# A nanobody against an archaeal helix-turn-helix protein

The target, an HTH hxlR-type domain-containing protein from unclassified Theionarchaea (possibly one domain of it): MEDTQEKEPLKILFSKGTKEMLAFTVEKGAVRHKDLLQFGNPHLVNGRLQYLYSHGLLQHHFVKDDARREWYEPTEKGRKVLTCMLYLEEVVVRDFAGPCHVLAGDR

The starting binder, a nanobody: QVQLVESGGGLVQAGGSLRLSCGASGTVFFSLSMGWYRQASGKQRELVASISLFGGADYADSVKGRFTISRDNAKNTVYLQMNSLKPEDTAVYYCKANILIHPETNDYWGQGTQVTVSS

This is the structural model for those sequences.
């Protein structure tokens, strides 16, 4: 039954909003759901968050204080995936002649 | 190692304009946020403007409508267009960048550029 869980594991990763939400979370270090609504409506954002945390790219935190609080933080895996996505975008946008290296040097 | 180098500071009369630039150099390809802080003599360093990779720009209230931050990601460069300058804008302006180098993000600072606005 492993095939029924996700047949196209990169589809949502490259869908509208995912890269932007992941990058923003890495930039800020911690974000709340409301901070991510700049990248899409609640339905889109919820779906992207479910994808991101279920693949271990974000951590979901939930702490009671005076009221329920929740936020998201990036994981090491999430930062790595973001780095790969940003590099891949550079390769697509620019003519690279060299091998595919994450943060590959000049030359 | 990442180095931030500011340019474009100088002396300008009140009501004038300046454009600051800050280039990041090194092995880093991914500046997540970039921005400008300033420090007037005898005061604490304060945020002037910052720009997210995707999330837009934020400005200090004192500069809204007069300053515009922008970035050129291909050049790893951030700009600050400063219009309608006032003597109160006199300060050393520092570039800051939050830079992703796996596995971490870190803040980097430039050495500063002096902006002096004469009345």
């Amino acid at each position: 039954m492993e095939d029924t869980q996700e047949k196209e594991p990169l589809k949502i990763l490259f869908s509208k909003g995912t890269k932007e939400m992941l990058a923003f979370t890495v930039e800020k270090g911690a974000v709340r759901h409301k901070d991510l609504l700049q990248f899409g409506n609640p339905h889109l954002v919820n779906g992207r968050l479910q994808y991101l945390y279920s693949h271990g790219l974000l951590q979901h935190h939930f702490v009671k204080d005076d009221a329920r609080r929740e936020w998201y933080e990036p994981t090491e895996k999430g930062r790595k995936v973001l780095t790969c996505m940003l590099y891949l975008e550079e390769v697509v946008v620019r003519d690279f002649a060299g091998p595919c290296h994450v943060l590959a040097g000049d030359r | 190692q990442v180095q931030l180098v500011e340019s474009g500071g100088g002396l300008v009369q009140a009501g004038g304009s300046l454009r600051l630039s800050c280039g990041a150099s090194g092995t880093v390809f991914f500046s997540l946020s970039m921005g400008w802080y300033r420090q007037a003599s005898g005061k604490q360093r304060e945020l002037v403007a910052s720009i997210s990779l995707f999330g837009g720009a934020d400005y200090a209230d004192s500069v809204k409508g007069r300053f515009t931050i922008s970035r050129d990601n291909a050049k790893n460069t951030v700009y600050l267009q400063m219009n309608s300058l006032k003597p109160e804008d006199t300060a050393v302006y520092y570039c800051k960048a939050n830079i992703l180098i796996h596995p971490e993000t870190n803040d980097y600072w430039g050495q500063g550029t002096q902006v002096t606005v004469s009345s």

The site was largely helical, with numbering sequential along each chain rather than by an antibody scheme. Binder CDR1 lay against target Val26, Glu27, Thr83, Leu86 and Tyr87; CDR2 against Lys19, Glu20, Ala23, Glu27 and Phe39; and CDR3 against Arg79, Lys80 and Leu82.

All structures and binding effects here were computed, not measured. Each mutant was built on and compared with the best design so far, called the reference.

## CDR1 and CDR2 along the Glu27 helix

Under the swaps phenylalanine 29 to serine and serine 33 to asparagine, predicted binding was worse. Binder Phe29 had made no lasting contact, while Ser33 had rested against target Glu27. The mutant could not be placed reliably. Asparagine may have crowded Glu27, or Phe29 may have supported the loop.

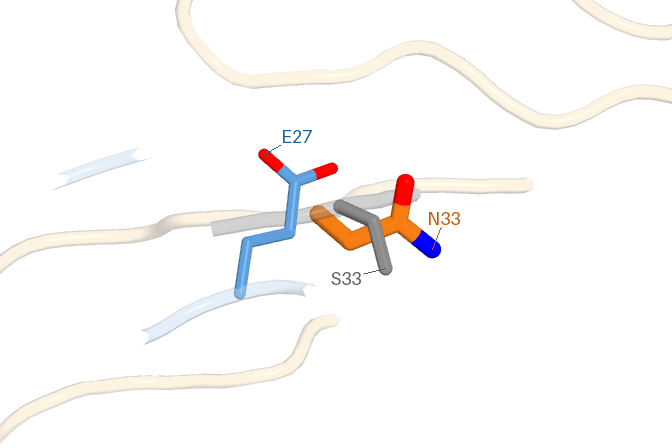
Serine 33 to asparagine beside target Glu27, with the old side chain gray, the new one orange and target residues blue. In every panel, a dashed line is a polar contact in that particular model; only those that persist from model to model count as bonds in the text.

When valine 28 to asparagine and phenylalanine 54 to tyrosine were applied, modelled binding strengthened, and this mutant became the reference. Binder position 28 formed no stable contact before or after. Tyr54 kept the ring against target Lys19, Glu20 and Ala23, lost Phe39 and hydrogen-bonded to Glu89. A hydroxyl plausibly suited these charged surroundings, although neither swap was tested alone.

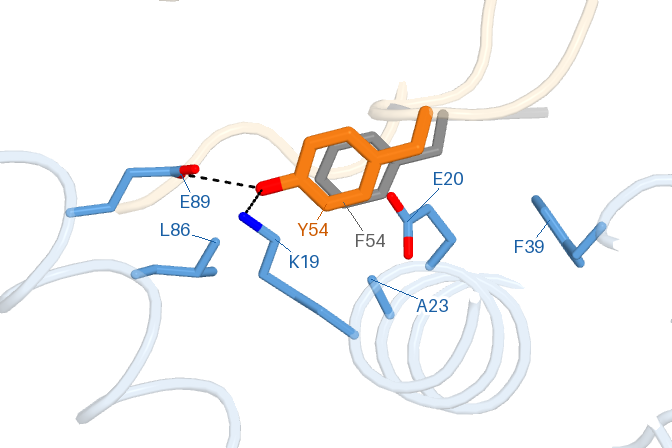
Phenylalanine 54 to tyrosine among target Lys19, Glu20, Ala23, Phe39 and Glu89.

Put simply, serine 52 to threonine with tyrosine 54 to phenylalanine was predicted to make the binder stick far less tightly. Binder Ser52 had hydrogen-bonded to target Glu27, and Tyr54 to Glu89; now no dependable pose emerged. Since the starting design had accommodated Phe54, threonine's extra methyl group was the likelier obstacle.

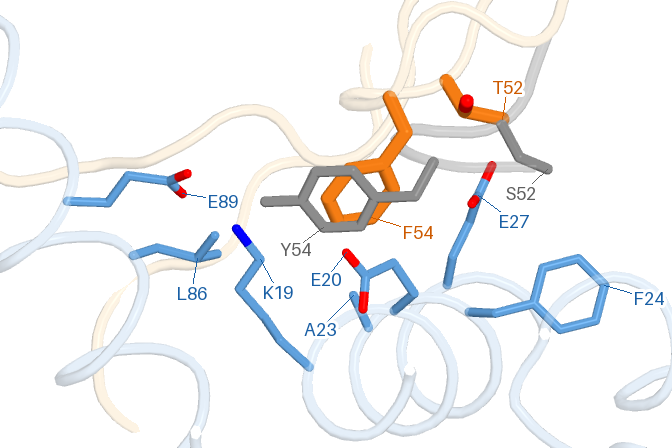
Serine 52 to threonine and tyrosine 54 to phenylalanine near target Ala23, Glu27 and Glu89.

## The hydrophobic patch from Leu82 to Tyr87

Once glycine 56 to serine and leucine 100 to glycine were introduced, the predicted interaction weakened sharply. Binder Gly56 had only grazed target Gln38, but Leu100 had packed against Leu82 and Thr83. The mutant's placement was uncertain, perhaps because glycine both removed that packing and loosened CDR3.

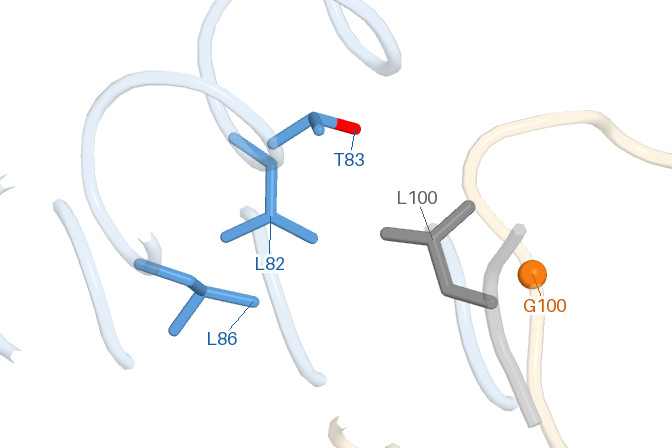
Leucine 100 to glycine, laid onto the reference pose, by target Leu82, Thr83 and Leu86.

Under phenylalanine 30 to serine and leucine 32 to histidine, computed binding was far worse. Binder Phe30 had covered target Leu86 and Tyr87, and Leu32 had leaned on Val26 and Glu27. No reliable pose remained. Both swaps replaced nonpolar side chains with polar ones, probably a poor match for this greasy surface.

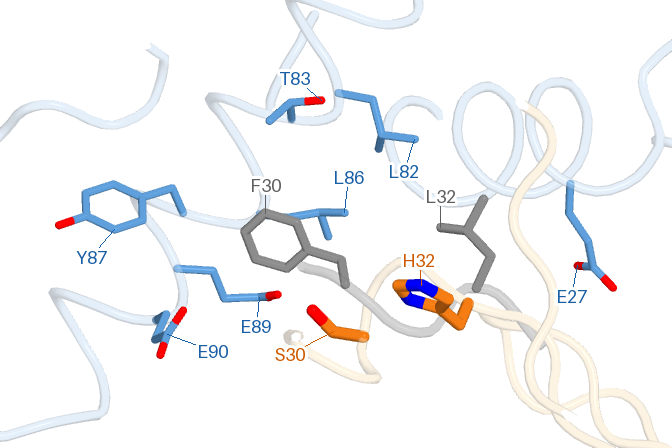
Phenylalanine 30 to serine and leucine 32 to histidine, laid onto the reference pose, near target Glu27, Leu86 and Tyr87.

When leucine 100 to isoleucine and isoleucine 101 to proline were applied, predicted binding weakened. Binder Leu100 had met target Leu82 and Thr83, while Ile101 had no regular partner. The mutant gave no clear pose. Isoleucine branches closer to the backbone than leucine, and proline restricts the backbone, so either could have distorted CDR3.

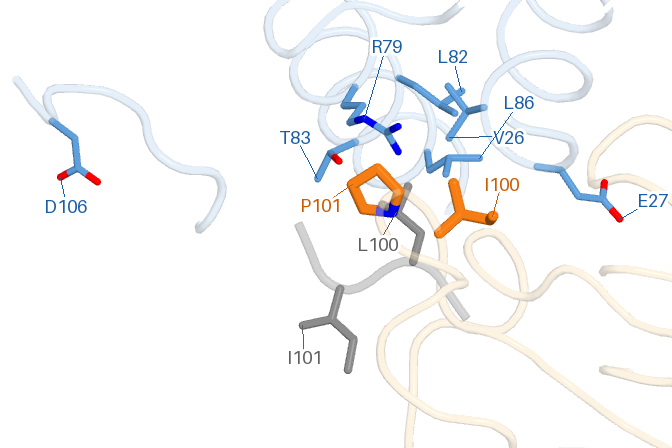
Leucine 100 to isoleucine and isoleucine 101 to proline near target Arg79, Leu82 and Thr83.

Phenylalanine 30 to tyrosine with leucine 53 to serine made the binder stick much less tightly in the prediction. Binder Phe30 had lain on target Leu86 and Tyr87, and Leu53 had brushed Ala23, Glu27 and Leu86. The mutant could not be positioned with confidence. Burying a hydroxyl may have been costly, or Leu53 may have mattered more than its light contacts suggested.

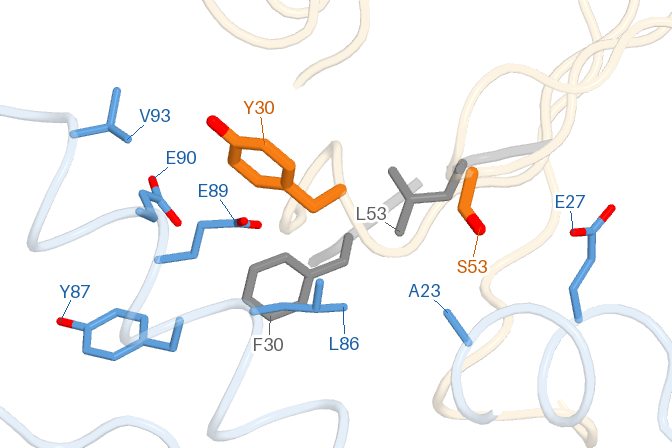
Phenylalanine 30 to tyrosine and leucine 53 to serine, laid onto the reference pose, near target Ala23, Leu86 and Tyr87.

## CDR3 at Arg79 and Lys80, and the neighbouring loops

Once leucine 32 to phenylalanine and proline 103 to tryptophan were introduced, the modelled interaction weakened. Binder Phe32 kept target Val26 and Glu27 and added Leu82 and Leu86. Trp103 lay against target Arg79, Lys80, Thr83 and Val102, but lacked proline's backbone hydrogen bond to Arg79. The pose shifted, separating binder Leu100 from Leu82 and binder His102 from Thr83. The larger rings apparently gained contacts at their neighbours' expense.

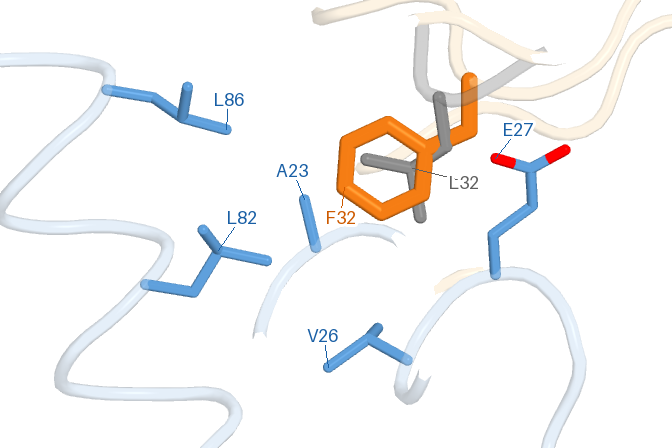
Leucine 32 to phenylalanine among target Val26, Glu27, Leu82 and Leu86.

Under histidine 102 to aspartate and proline 103 to alanine, predicted binding was better, and both swaps entered the reference. Binder His102 had packed against target Lys80 and Thr83; Asp102 instead formed a salt bridge with Lys80 and a backbone hydrogen bond to Thr83. Ala103 kept the backbone hydrogen bond to Arg79 and nestled against Arg79 and Lys80. Charge pairing and a less constrained loop may both have helped.

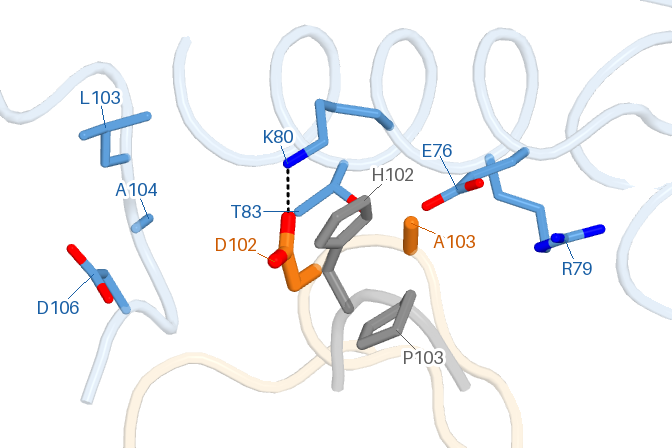
Histidine 102 to aspartate and proline 103 to alanine by target Arg79, Lys80 and Thr83.

When leucine 32 to isoleucine and serine 33 to threonine were applied, computed binding fell steeply. Binder Leu32 had touched target Val26 and Glu27, and Ser33 had touched Glu27. No trustworthy pose survived. Both replacements branch at the beta carbon, which may have left too little room against the helix.

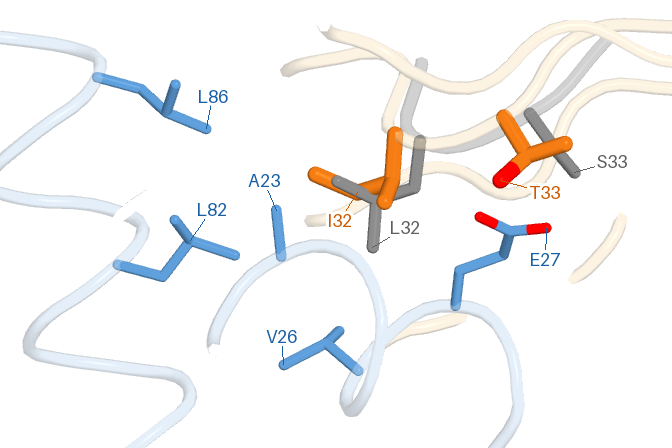
Leucine 32 to isoleucine and serine 33 to threonine near target Val26 and Glu27.

Leucine 53 to aspartate with alanine 103 to phenylalanine was expected to loosen the binder's hold greatly. Binder Leu53 had skimmed target Glu27, and Ala103 had fitted against Arg79 and Lys80. The mutant's pose was unresolved. Aspartate could have repelled Glu27, and the ring could have crowded CDR3.

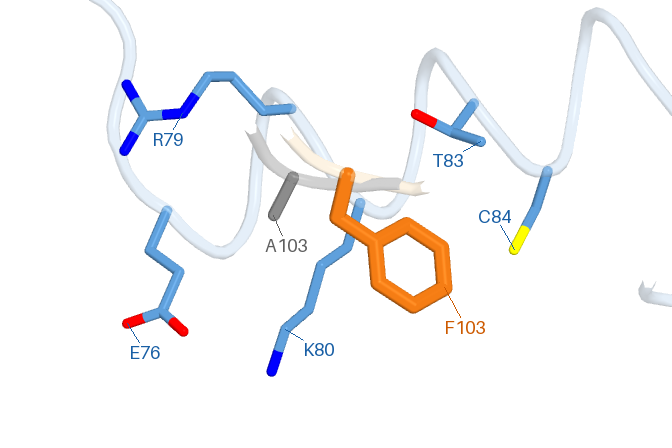
Alanine 103 to phenylalanine beside target Arg79, Lys80 and Thr83.

Once glycine 55 to valine and aspartate 102 to histidine were introduced, the predicted interaction weakened greatly. Binder Gly55 had just reached target Phe24, Gln38 and Phe39, and Asp102 had paired with Lys80. The mutant found no convincing placement. Histidine gave up the negative charge, but earlier references had tolerated it, so valine probably also crowded or strained CDR2.

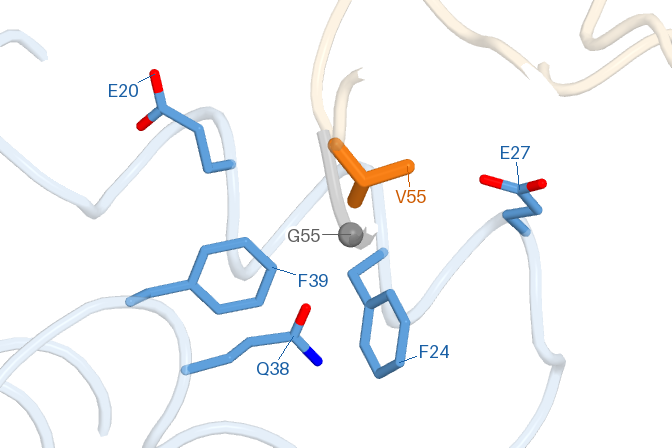
Glycine 55 to valine near target Phe24, Gln38 and Phe39.

## The Glu27 helix and the interface rim

Under leucine 32 to tryptophan and tyrosine 54 to leucine, modelled binding was much worse. Binder Leu32 had contacted target Val26 and Glu27. Tyr54 had by now been modelled against Lys19, Glu20, Ala23 and Phe39, without its Glu89 bond. The mutant lacked a reliable pose. Tryptophan may have been too large, and leucine a poor substitute for a flat ring.

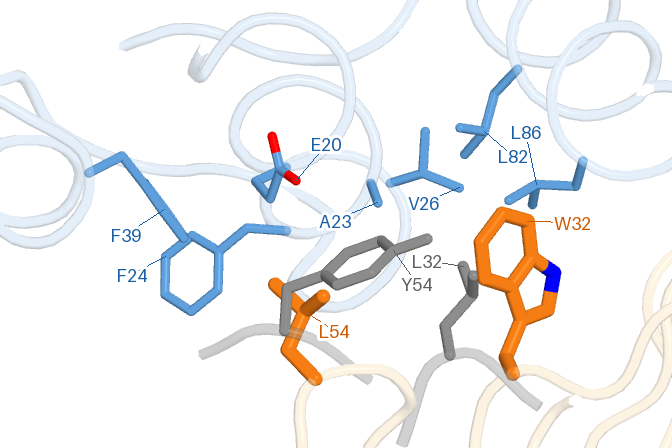
Leucine 32 to tryptophan and tyrosine 54 to leucine near target Glu20, Ala23, Val26 and Phe39.

When phenylalanine 29 to leucine and asparagine 98 to arginine were applied, predicted binding strengthened, giving a new reference. Binder position 29 remained without a steady partner. Asn98 had scarcely reached target Glu27, whereas Arg98 packed against it and hydrogen-bonded to its backbone. Arginine's length and positive charge plausibly suited this acidic spot, though Leu29 could have contributed indirectly.

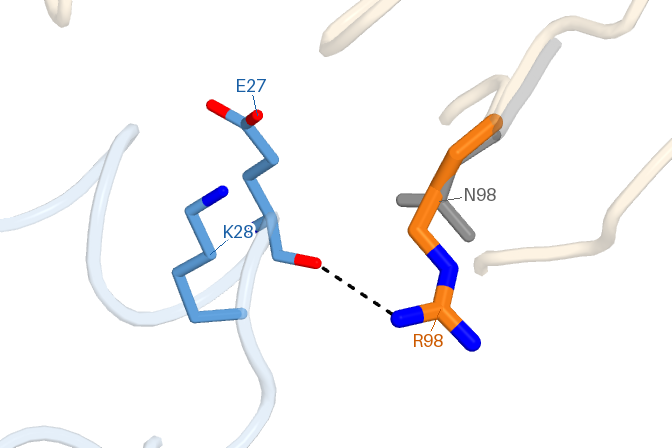
Asparagine 98 to arginine beside target Glu27 and Lys28.

Put simply, glycine 56 to asparagine with threonine 105 to valine was predicted to make the binder stick less tightly. Binder Asn56 hydrogen-bonded to target Gln38, where glycine had no lasting contact. Val105 grazed Val26, as threonine had, and also Arg79. Binder Asp102 gained a backbone hydrogen bond to Thr83, but Ser52 lost its bond to Glu27, Tyr54 left Ala23, and Ala103 no longer packed against Arg79. These losses seemed to outweigh the gains.

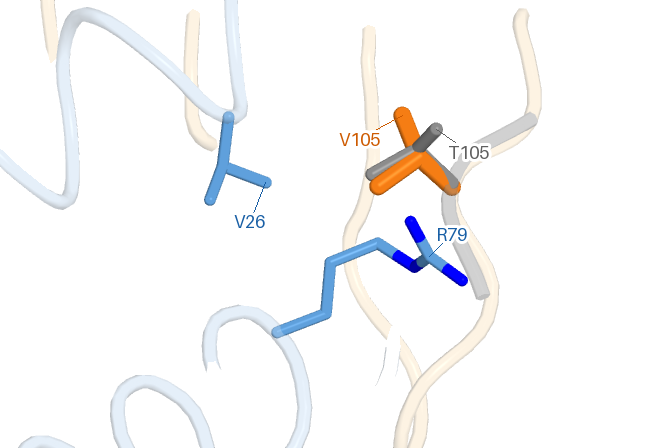
Threonine 105 to valine near target Val26 and Arg79.

Once alanine 57 to proline and threonine 105 to valine were introduced, the predicted interaction persisted essentially unaltered, and the reference stayed. Binder position 57 made no steady contact either way, Val105 again brushed target Val26 and Arg79, and binder Ser52 gained packing against Phe24. Valine thus looked tolerable, pointing to Asn56 as the previous mutant's likelier problem.

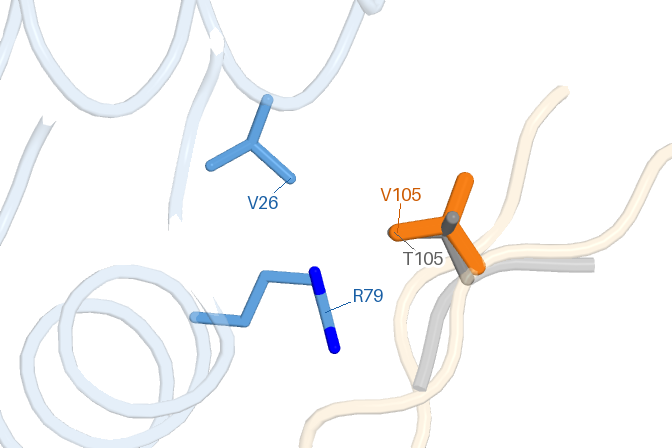
Threonine 105 to valine, with target Val26 and Arg79 drawn.

## What the target wants

The best design overall was the last reference: QVQLVESGGGLVQAGGSLRLSCGASGTNLFSLSMGWYRQASGKQRELVASISLYGGADYADSVKGRFTISRDNAKNTVYLQMNSLKPEDTAVYYCKARILIDAETNDYWGQGTQVTVSS

It carried Asn28, Leu29, Tyr54, Arg98, Asp102 and Ala103, with Asn28 now resting against target Tyr87. Its predicted binding was far better than the start's, although the modelled interface was only moderately confident.

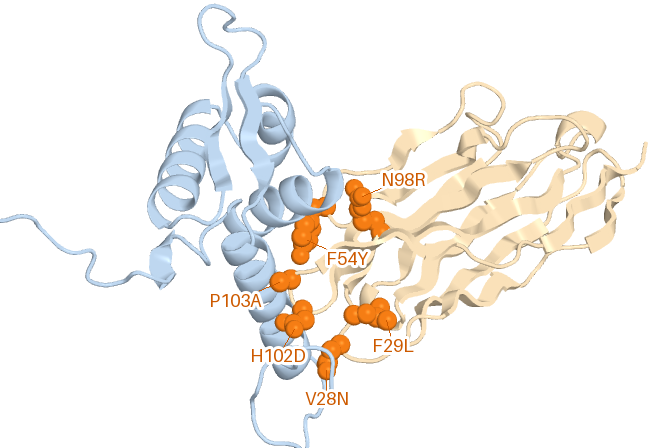
The final complex, with the target pale blue, the binder pale orange and side chains that differ from the start as orange spheres.

The predictions favored nonpolar binder side chains over the target's hydrophobic patch: Phe30 on Leu86 and Tyr87, Leu100 on Leu82 and Thr83, and Leu32 on Val26. Around target Glu27 they favored small serines at binder positions 33 and 52 and a long arginine at 98. They also favored an aromatic ring at 54 over target Ala23, an acid at 102 facing Lys80, and a small residue at 103 whose backbone could bond to Arg79.

Because swaps came in pairs, the warnings were tentative. The predictions argued against beta-branching at binder positions 32, 33, 52 and 100, large rings at 32 and 103, polar replacements at 30 and 53, and side chains on Gly55 or Gly56.